Designing a minibinder against a DUF3848 domain-containing protein

The target is a DUF3848 domain-containing protein from Bacillota.

Target sequence: MKISNYFAKEKMDDAVFVQTYIQRLSKLQESDIVWAKSNLDEDNEAVQSLLMEMVLSFYATDLVDMKDYEDYLTTAPLESMSLKELQARLIHLFHEDRVHPDSLIHNGIGNCELLKILKEMQKRMSH

Starting binder sequence: PSERERYIAAARRIYEEVRAGANEDERRFLDTAFDFMVTKVRAGPKPSFFFKEFLKYIELVRQ

Predicted starting complex, target first:
Amino acid sequence: MKISNYFAKEKMDDAVFVQTYIQRLSKLQESDIVWAKSNLDEDNEAVQSLLMEMVLSFYATDLVDMKDYEDYLTTAPLESMSLKELQARLIHLFHEDRVHPDSLIHNGIGNCELLKILKEMQKRMSH
Amino acid sequence: PSERERYIAAARRIYEEVRAGANEDERRFLDTAFDFMVTKVRAGPKPSFFFKEFLKYIELVRQ
Repeated sequence: MKISNYFAKEKMDDAVFVQTYIQRLSKLQESDIVWAKSNLDEDNEAVQSLLMEMVLSFYATDLVDMKDYEDYLTTAPLESMSLKELQARLIHLFHEDRVHPDSLIHNGIGNCELLKILKEMQKRMSH
Repeated sequence: PSERERYIAAARRIYEEVRAGANEDERRFLDTAFDFMVTKVRAGPKPSFFFKEFLKYIELVRQ
């Protein structure tokens, strides 16, 4: 389901972003995950459209506004990360896509990092 | 100029025109969409798709 056509004109709630994209990413087909691990010689317009929407939505949240986020980057298991560490990892994924255009596809979708991070964030936000 | 650069140039003209009349939130949205489109048009597999997606998001600002 698409978010309101008005999200271009206002900020997006952090919890709404997390919930929305958990639902959208959970509906991806196994073939989409396999594609995201590939050489990307074939196109997948549905996944690319989802990623563009997700990027636009992310930059409309307060999640993106983390000063010195690099200081919170860690190699610890996701389950042990604080909300700030999870947020920093999420920011890193979106920033890396600007430098390495396939990185959000490979890491975010192919390795399921987006869904894993968002689910852990949701747990922290629920408490 | 290459096909990819022609898409970027066309998108830039539209982006600058719409941005000039946009408010702060709309400009943030436009800047993000344009940067994403440019990145994908330069390096991605199908420049025409990303240009068309950009135009769809431009229309959201014009509404």

Every structure and outcome described here is a computational prediction, and none has been measured.

What happens when the starting binder, our first parent sequence, receives R28I+F36N+K40F+Q63M? The mutant scores far below it and has no reliable binding pose. In the parent's second helix, F36 rests against target M52 and V55, while K40 forms a salt bridge with target D97. Losing a hydrophobic ring and a paired charge could both be costly, but four simultaneous replacements leave the blame unassigned.

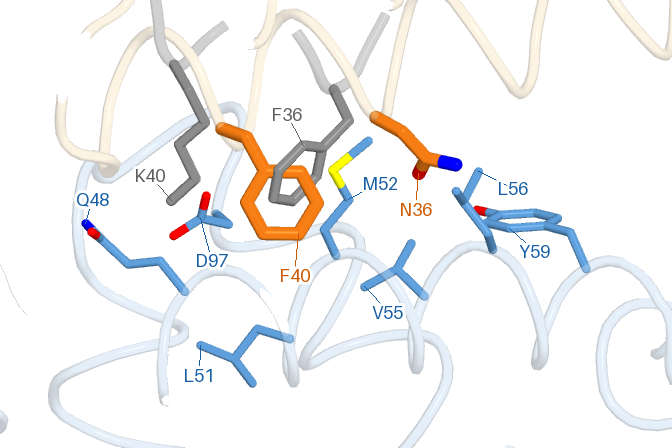
Binder replacements K40F and F36N near target M52, V55 and D97, with old side chains in gray, new ones in orange and target residues in blue. Throughout, dashed lines are the polar contacts of just the one model drawn; the description keeps to bonds found in a majority of the models.

How does F29Y+T32N+D35I+E53D fare? It also scores far below the parent sequence, and the model cannot place it with confidence. Binder F29 and T32 normally cover a largely hydrophobic patch around target L56, and binder D35 pairs with target R98. The mutant makes the first two more polar and removes the charge from the third, any of which might spoil the fit.

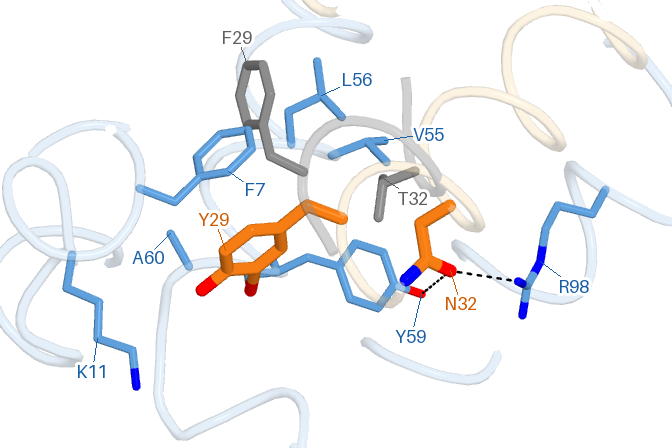
Binder F29Y and T32N with target F7, L56, Y59 and A60.

What about K46D+F54Y+L60H+Q63G, in the binder's loops and third helix? The result is far below the parent, with an uncertain pose. Binder K46 lies against target D43 and pairs with target E45, so an aspartate there could be repelled. F54 and L60 only graze the target, though making them more polar might disturb the binder's own packing.

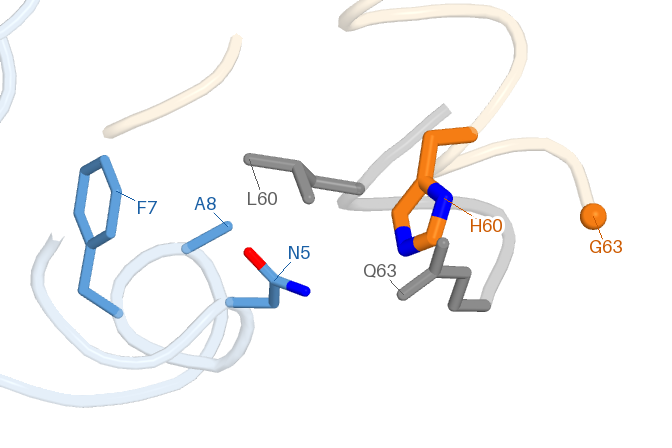
Binder L60H and Q63G, laid onto the parent's pose, with target N5, F7 and A8.

Does A33L, alone in the second helix, make a difference? It scores above the parent sequence and takes its place. Both alanine and leucine touch target L56, but the larger side chain probably fills the space beside it more completely. Binder E53 also gains contact with target M52.

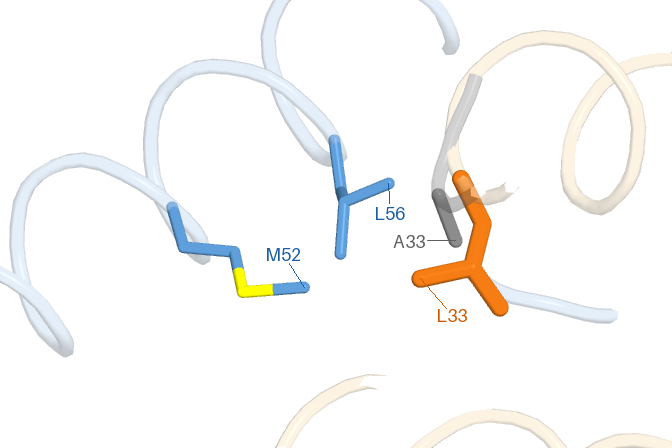
Binder A33L with target M52 and L56.

With L33 in place, what does F36Y do? This mutant scores above its parent, so Y36 is carried forward too. Tyrosine keeps the ring's contacts with target M52 and V55, and farther away binder L60 now meets target N5. The added hydroxyl may suit the polar rim of this hydrophobic patch, although no new hydrogen bond appears to explain the gain.

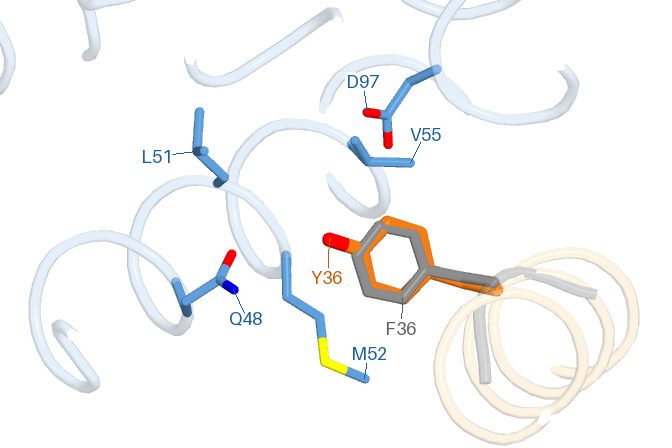
Binder F36Y with target Q48, M52, V55 and D97.

Can arginine stand in for lysine in K40R? The mutant scores below the parent sequence, and K40 stays. Arginine preserves the salt bridge to target D97 and the hydrogen bond to the backbone of target P101. It also leans on that proline, while binder A43 loses its contact there, suggesting that the bulkier tip crowds a spot where lysine fits.

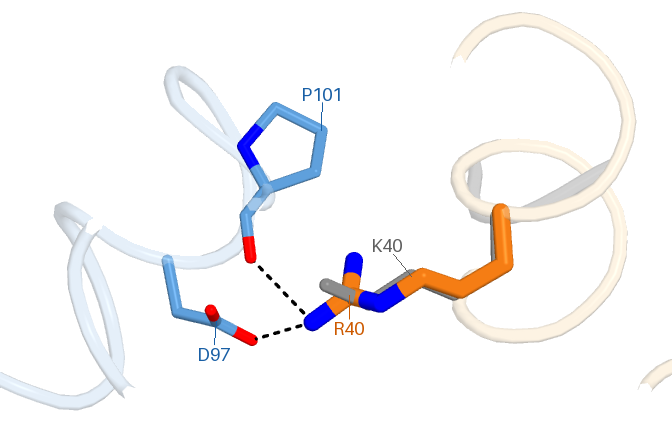
Binder K40R with target D97 and P101.

Where does A9E+L33A+Y36F+P47L land? It falls far below the parent, with no dependable pose. Two replacements undo the gains beside target L56 and M52, yet the starting binder had a defined pose with A33 and F36. That suggests A9E or P47L adds harm of its own, perhaps through the binder's fold, since neither position holds a steady contact with the target.

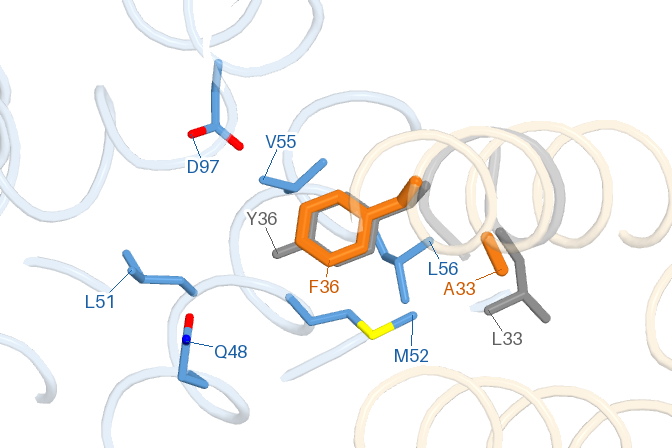
Binder Y36F and L33A with target M52, V55 and L56.

How does the binder respond to R28K+K40L+F50I+E53K? It scores far below the parent sequence, and its placement becomes uncertain. Leucine cannot reproduce the salt bridge from K40 to target D97. The mutant also removes the F50 ring from beside target Q48 and reverses the charge of binder E53, which hydrogen-bonds to target S49. These effects cannot be separated here.

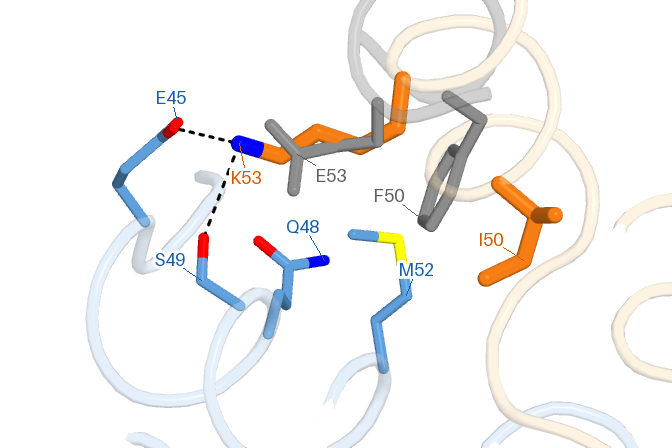
Binder E53K and F50I with target Q48, S49 and M52.

What comes of K52R in the third helix? It scores about level with the parent, which is retained. The lysine has no steady partner on the target, whereas the arginine reaches target E45 and forms a salt bridge. An extra ion pair need not help, perhaps because water already satisfies surface charges well.

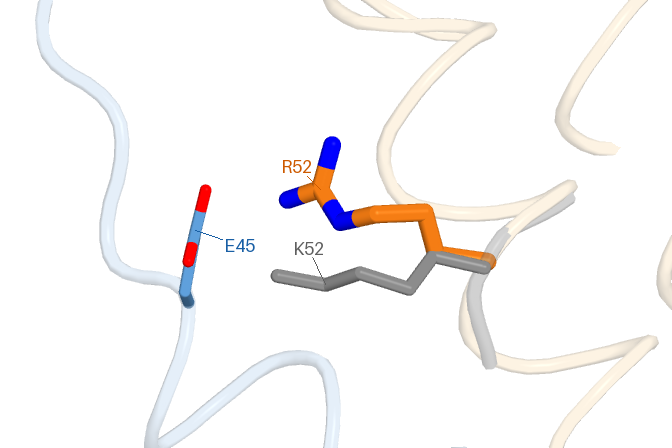
Binder K52R with target E45.

And Y57R, farther along the same helix? This mutant scores far below the parent sequence. The tyrosine lies across target M52 and L56; arginine keeps M52 and pairs with target E53, but lets go of L56. Binder K46, E53 and V61 also lose polar links to target E45, S49 and K9, respectively. The new salt bridge seems a poor trade for a ring that covers hydrophobic surface and may hold the helix in position.

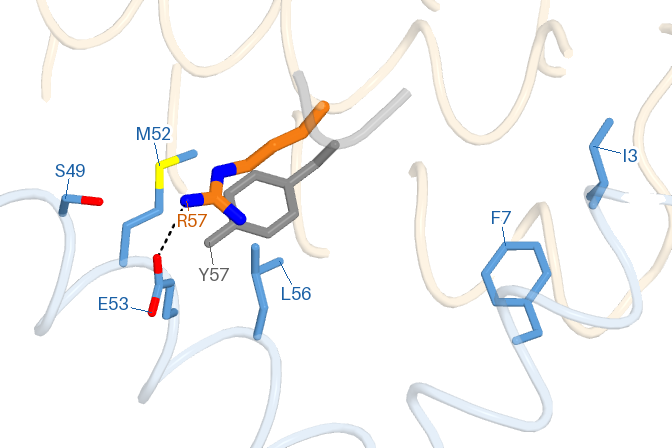
Binder Y57R with target F7, M52, E53 and L56.

Does the shape of the side chain matter in L60I? The mutant scores roughly the same as the parent, and L60 remains. Leucine touches target S4 and N5, while isoleucine touches only N5. This edge of the interface appears to tolerate either of these similarly sized residues.

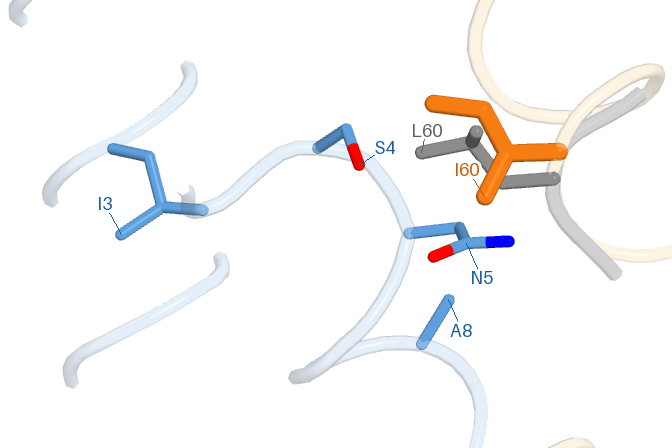
Binder L60I with target S4 and N5.

What is the effect of D25Q+D35E+K56S+V61M? Together they score below the parent sequence and are dropped. Binder Q25 adds target K9 to the existing contact with E10, E35 keeps the salt bridge to target R98, and M61 reaches target A8. Meanwhile, binder E26 stops resting against target K9, and S56 gives up a faint contact with target S49. The added contacts bring no overall benefit, and the cause of the decline is unclear.

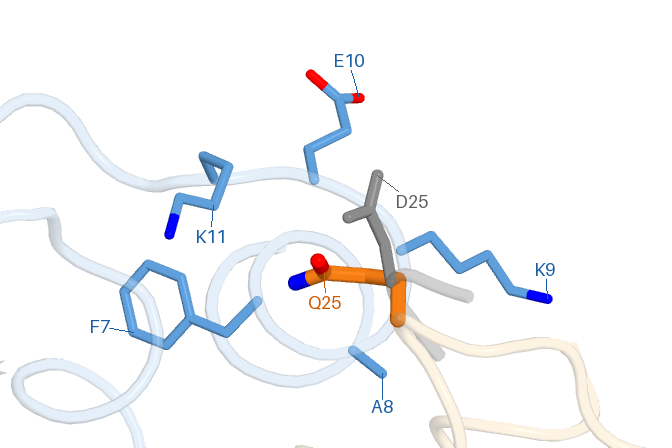
Binder D25Q with target K9 and E10.

What if the binder carries Y36I? It scores far below the parent. Isoleucine still touches target V55 and picks up L56, but it loses target M52, and binder T32 loses its own contact with target L56. Since phenylalanine and tyrosine both reach M52, this site seems to need the length and flat face of a ring, beyond hydrophobicity alone.

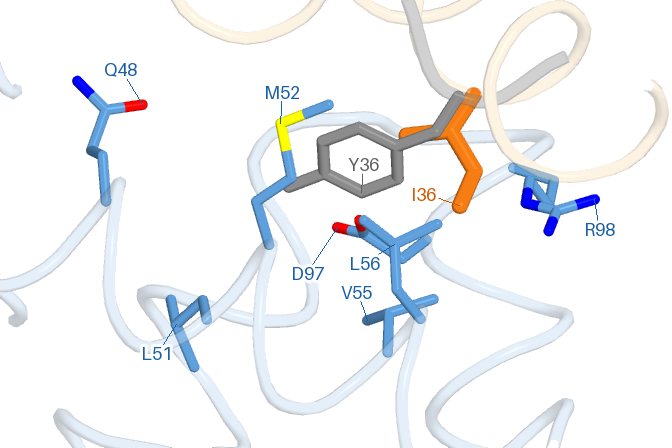
Binder Y36I with target M52, V55 and L56.

How does K40T compare? The mutant comes in far below the parent sequence. Short, uncharged threonine makes no steady target contact, giving up both the D97 salt bridge and the hydrogen bond to the P101 backbone. Binder K46 and L60 also lose their links to target E45 and N5. Read alongside K40R, this suggests that the site needs a long, positive side chain and prefers the slimmer one.

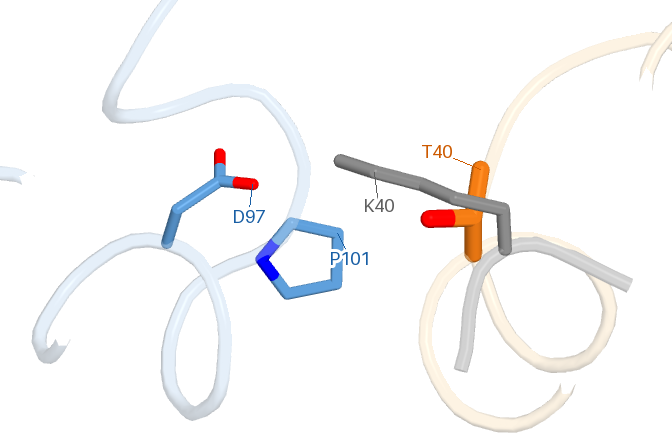
Binder K40T with target D97 and P101.

What follows from F49R+F50M+K56L+Q63R? This combination scores far below the parent and yields no trustworthy pose. Binder F49 normally spreads over target E45, Q48 and S49, with F50 beside it on Q48. Removing both rings may unseat the start of the third helix, even with arginine placed near an acidic residue, but the other two replacements could also contribute.

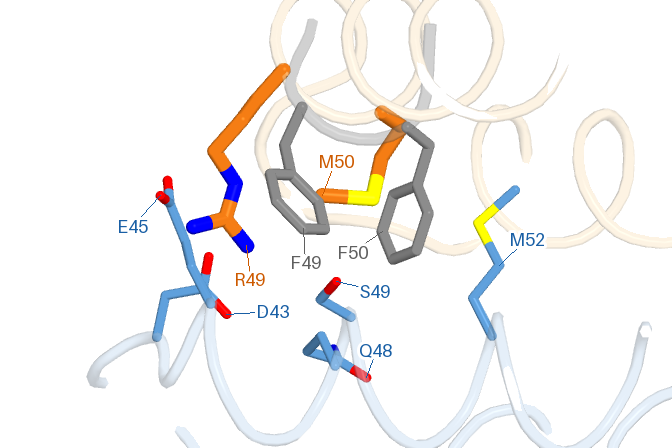
Binder F49R and F50M, laid onto the parent's pose, with target E45, Q48 and S49.

Where does R28I+Y36F+A43Y+L60F leave the binder? It scores far below the parent sequence. Most contacts survive: F36 meets target M52 and V55, Y43 meets target P101, and F60 meets target S4, though no longer N5. Binder E26 stops lying against target K9. Y36F reverses an earlier gain and probably contributes, but these modest contact changes do not explain so large a drop.

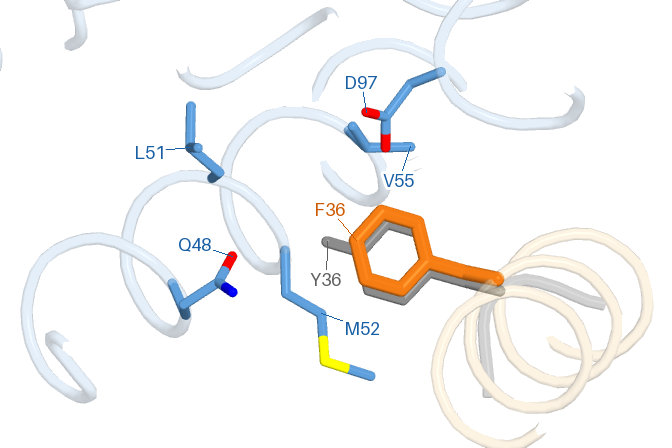
Binder Y36F with target M52, V55 and D97.

What does T39I+P45R+F50L+K52R bring? The mutant scores above the parent sequence, and all four replacements are kept. Binder R45, in the loop before the third helix, goes where proline had no steady contact, forming salt bridges with target D43 and D102 and a hydrogen bond to the backbone of target L40. I39 settles against target R98, which threonine only brushed. R52 pairs with target E45 as binder K46 loses that pairing, and L50 gives up the contact with target Q48. A positive charge between two aspartates is a plausible source of the gain, but only K52R has been tested alone, with little effect.

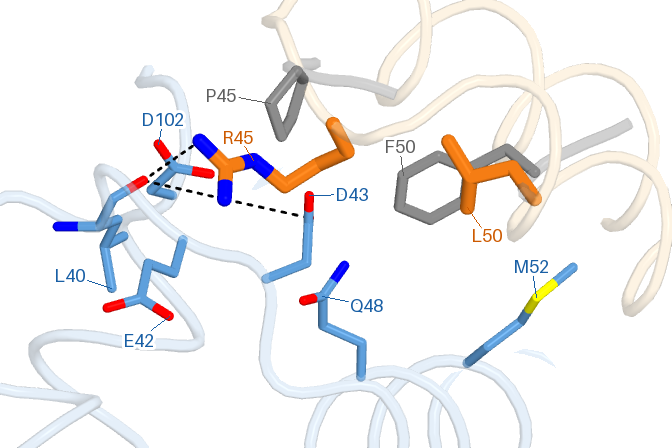
Binder P45R and F50L with target L40, D43, Q48 and D102.

The best design overall carries A33L+F36Y+T39I+P45R+F50L+K52R. It scores far above the starting binder, and its interface is predicted with confidence.

Final binder sequence: PSERERYIAAARRIYEEVRAGANEDERRFLDTLFDYMVIKVRAGRKPSFLFREFLKYIELVRQ

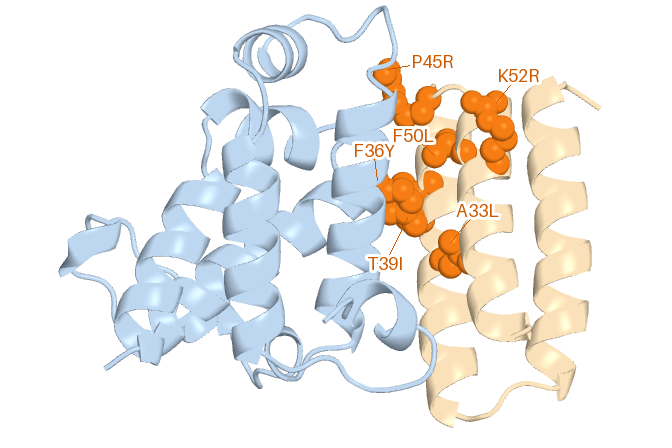
The whole final complex, with the target in pale blue, the binder in pale orange and side chains that differ from the start as orange spheres.

What, then, does this target want from a binder? The predictions favor hydrophobic cover over target M52, V55 and L56, supplied by leucine at binder position 33 and aromatic rings at 36 and 57, with tyrosine preferred at 36. Binder F29 and T32 extend that cover toward target F7 and Y59, and F49 rests on target E45, Q48 and S49, though none of these three is tested alone.

Around this center, the predictions favor complementary charges, most clearly lysine at binder position 40 facing target D97. The best design also pairs binder E26 with target K9, D35 with target R98, and R45 with target D43 and D102, while I39 lies against R98; their individual contributions remain unknown. Binder positions 52 and 60 accept the conservative replacements tried.

The changes to avoid, on these predictions, are trading the ring at 36 for a short branched side chain, trading the ring at 57 for a charge, and shortening or enlarging K40. A new salt bridge does not by itself improve predicted binding, especially when it comes at the cost of hydrophobic packing.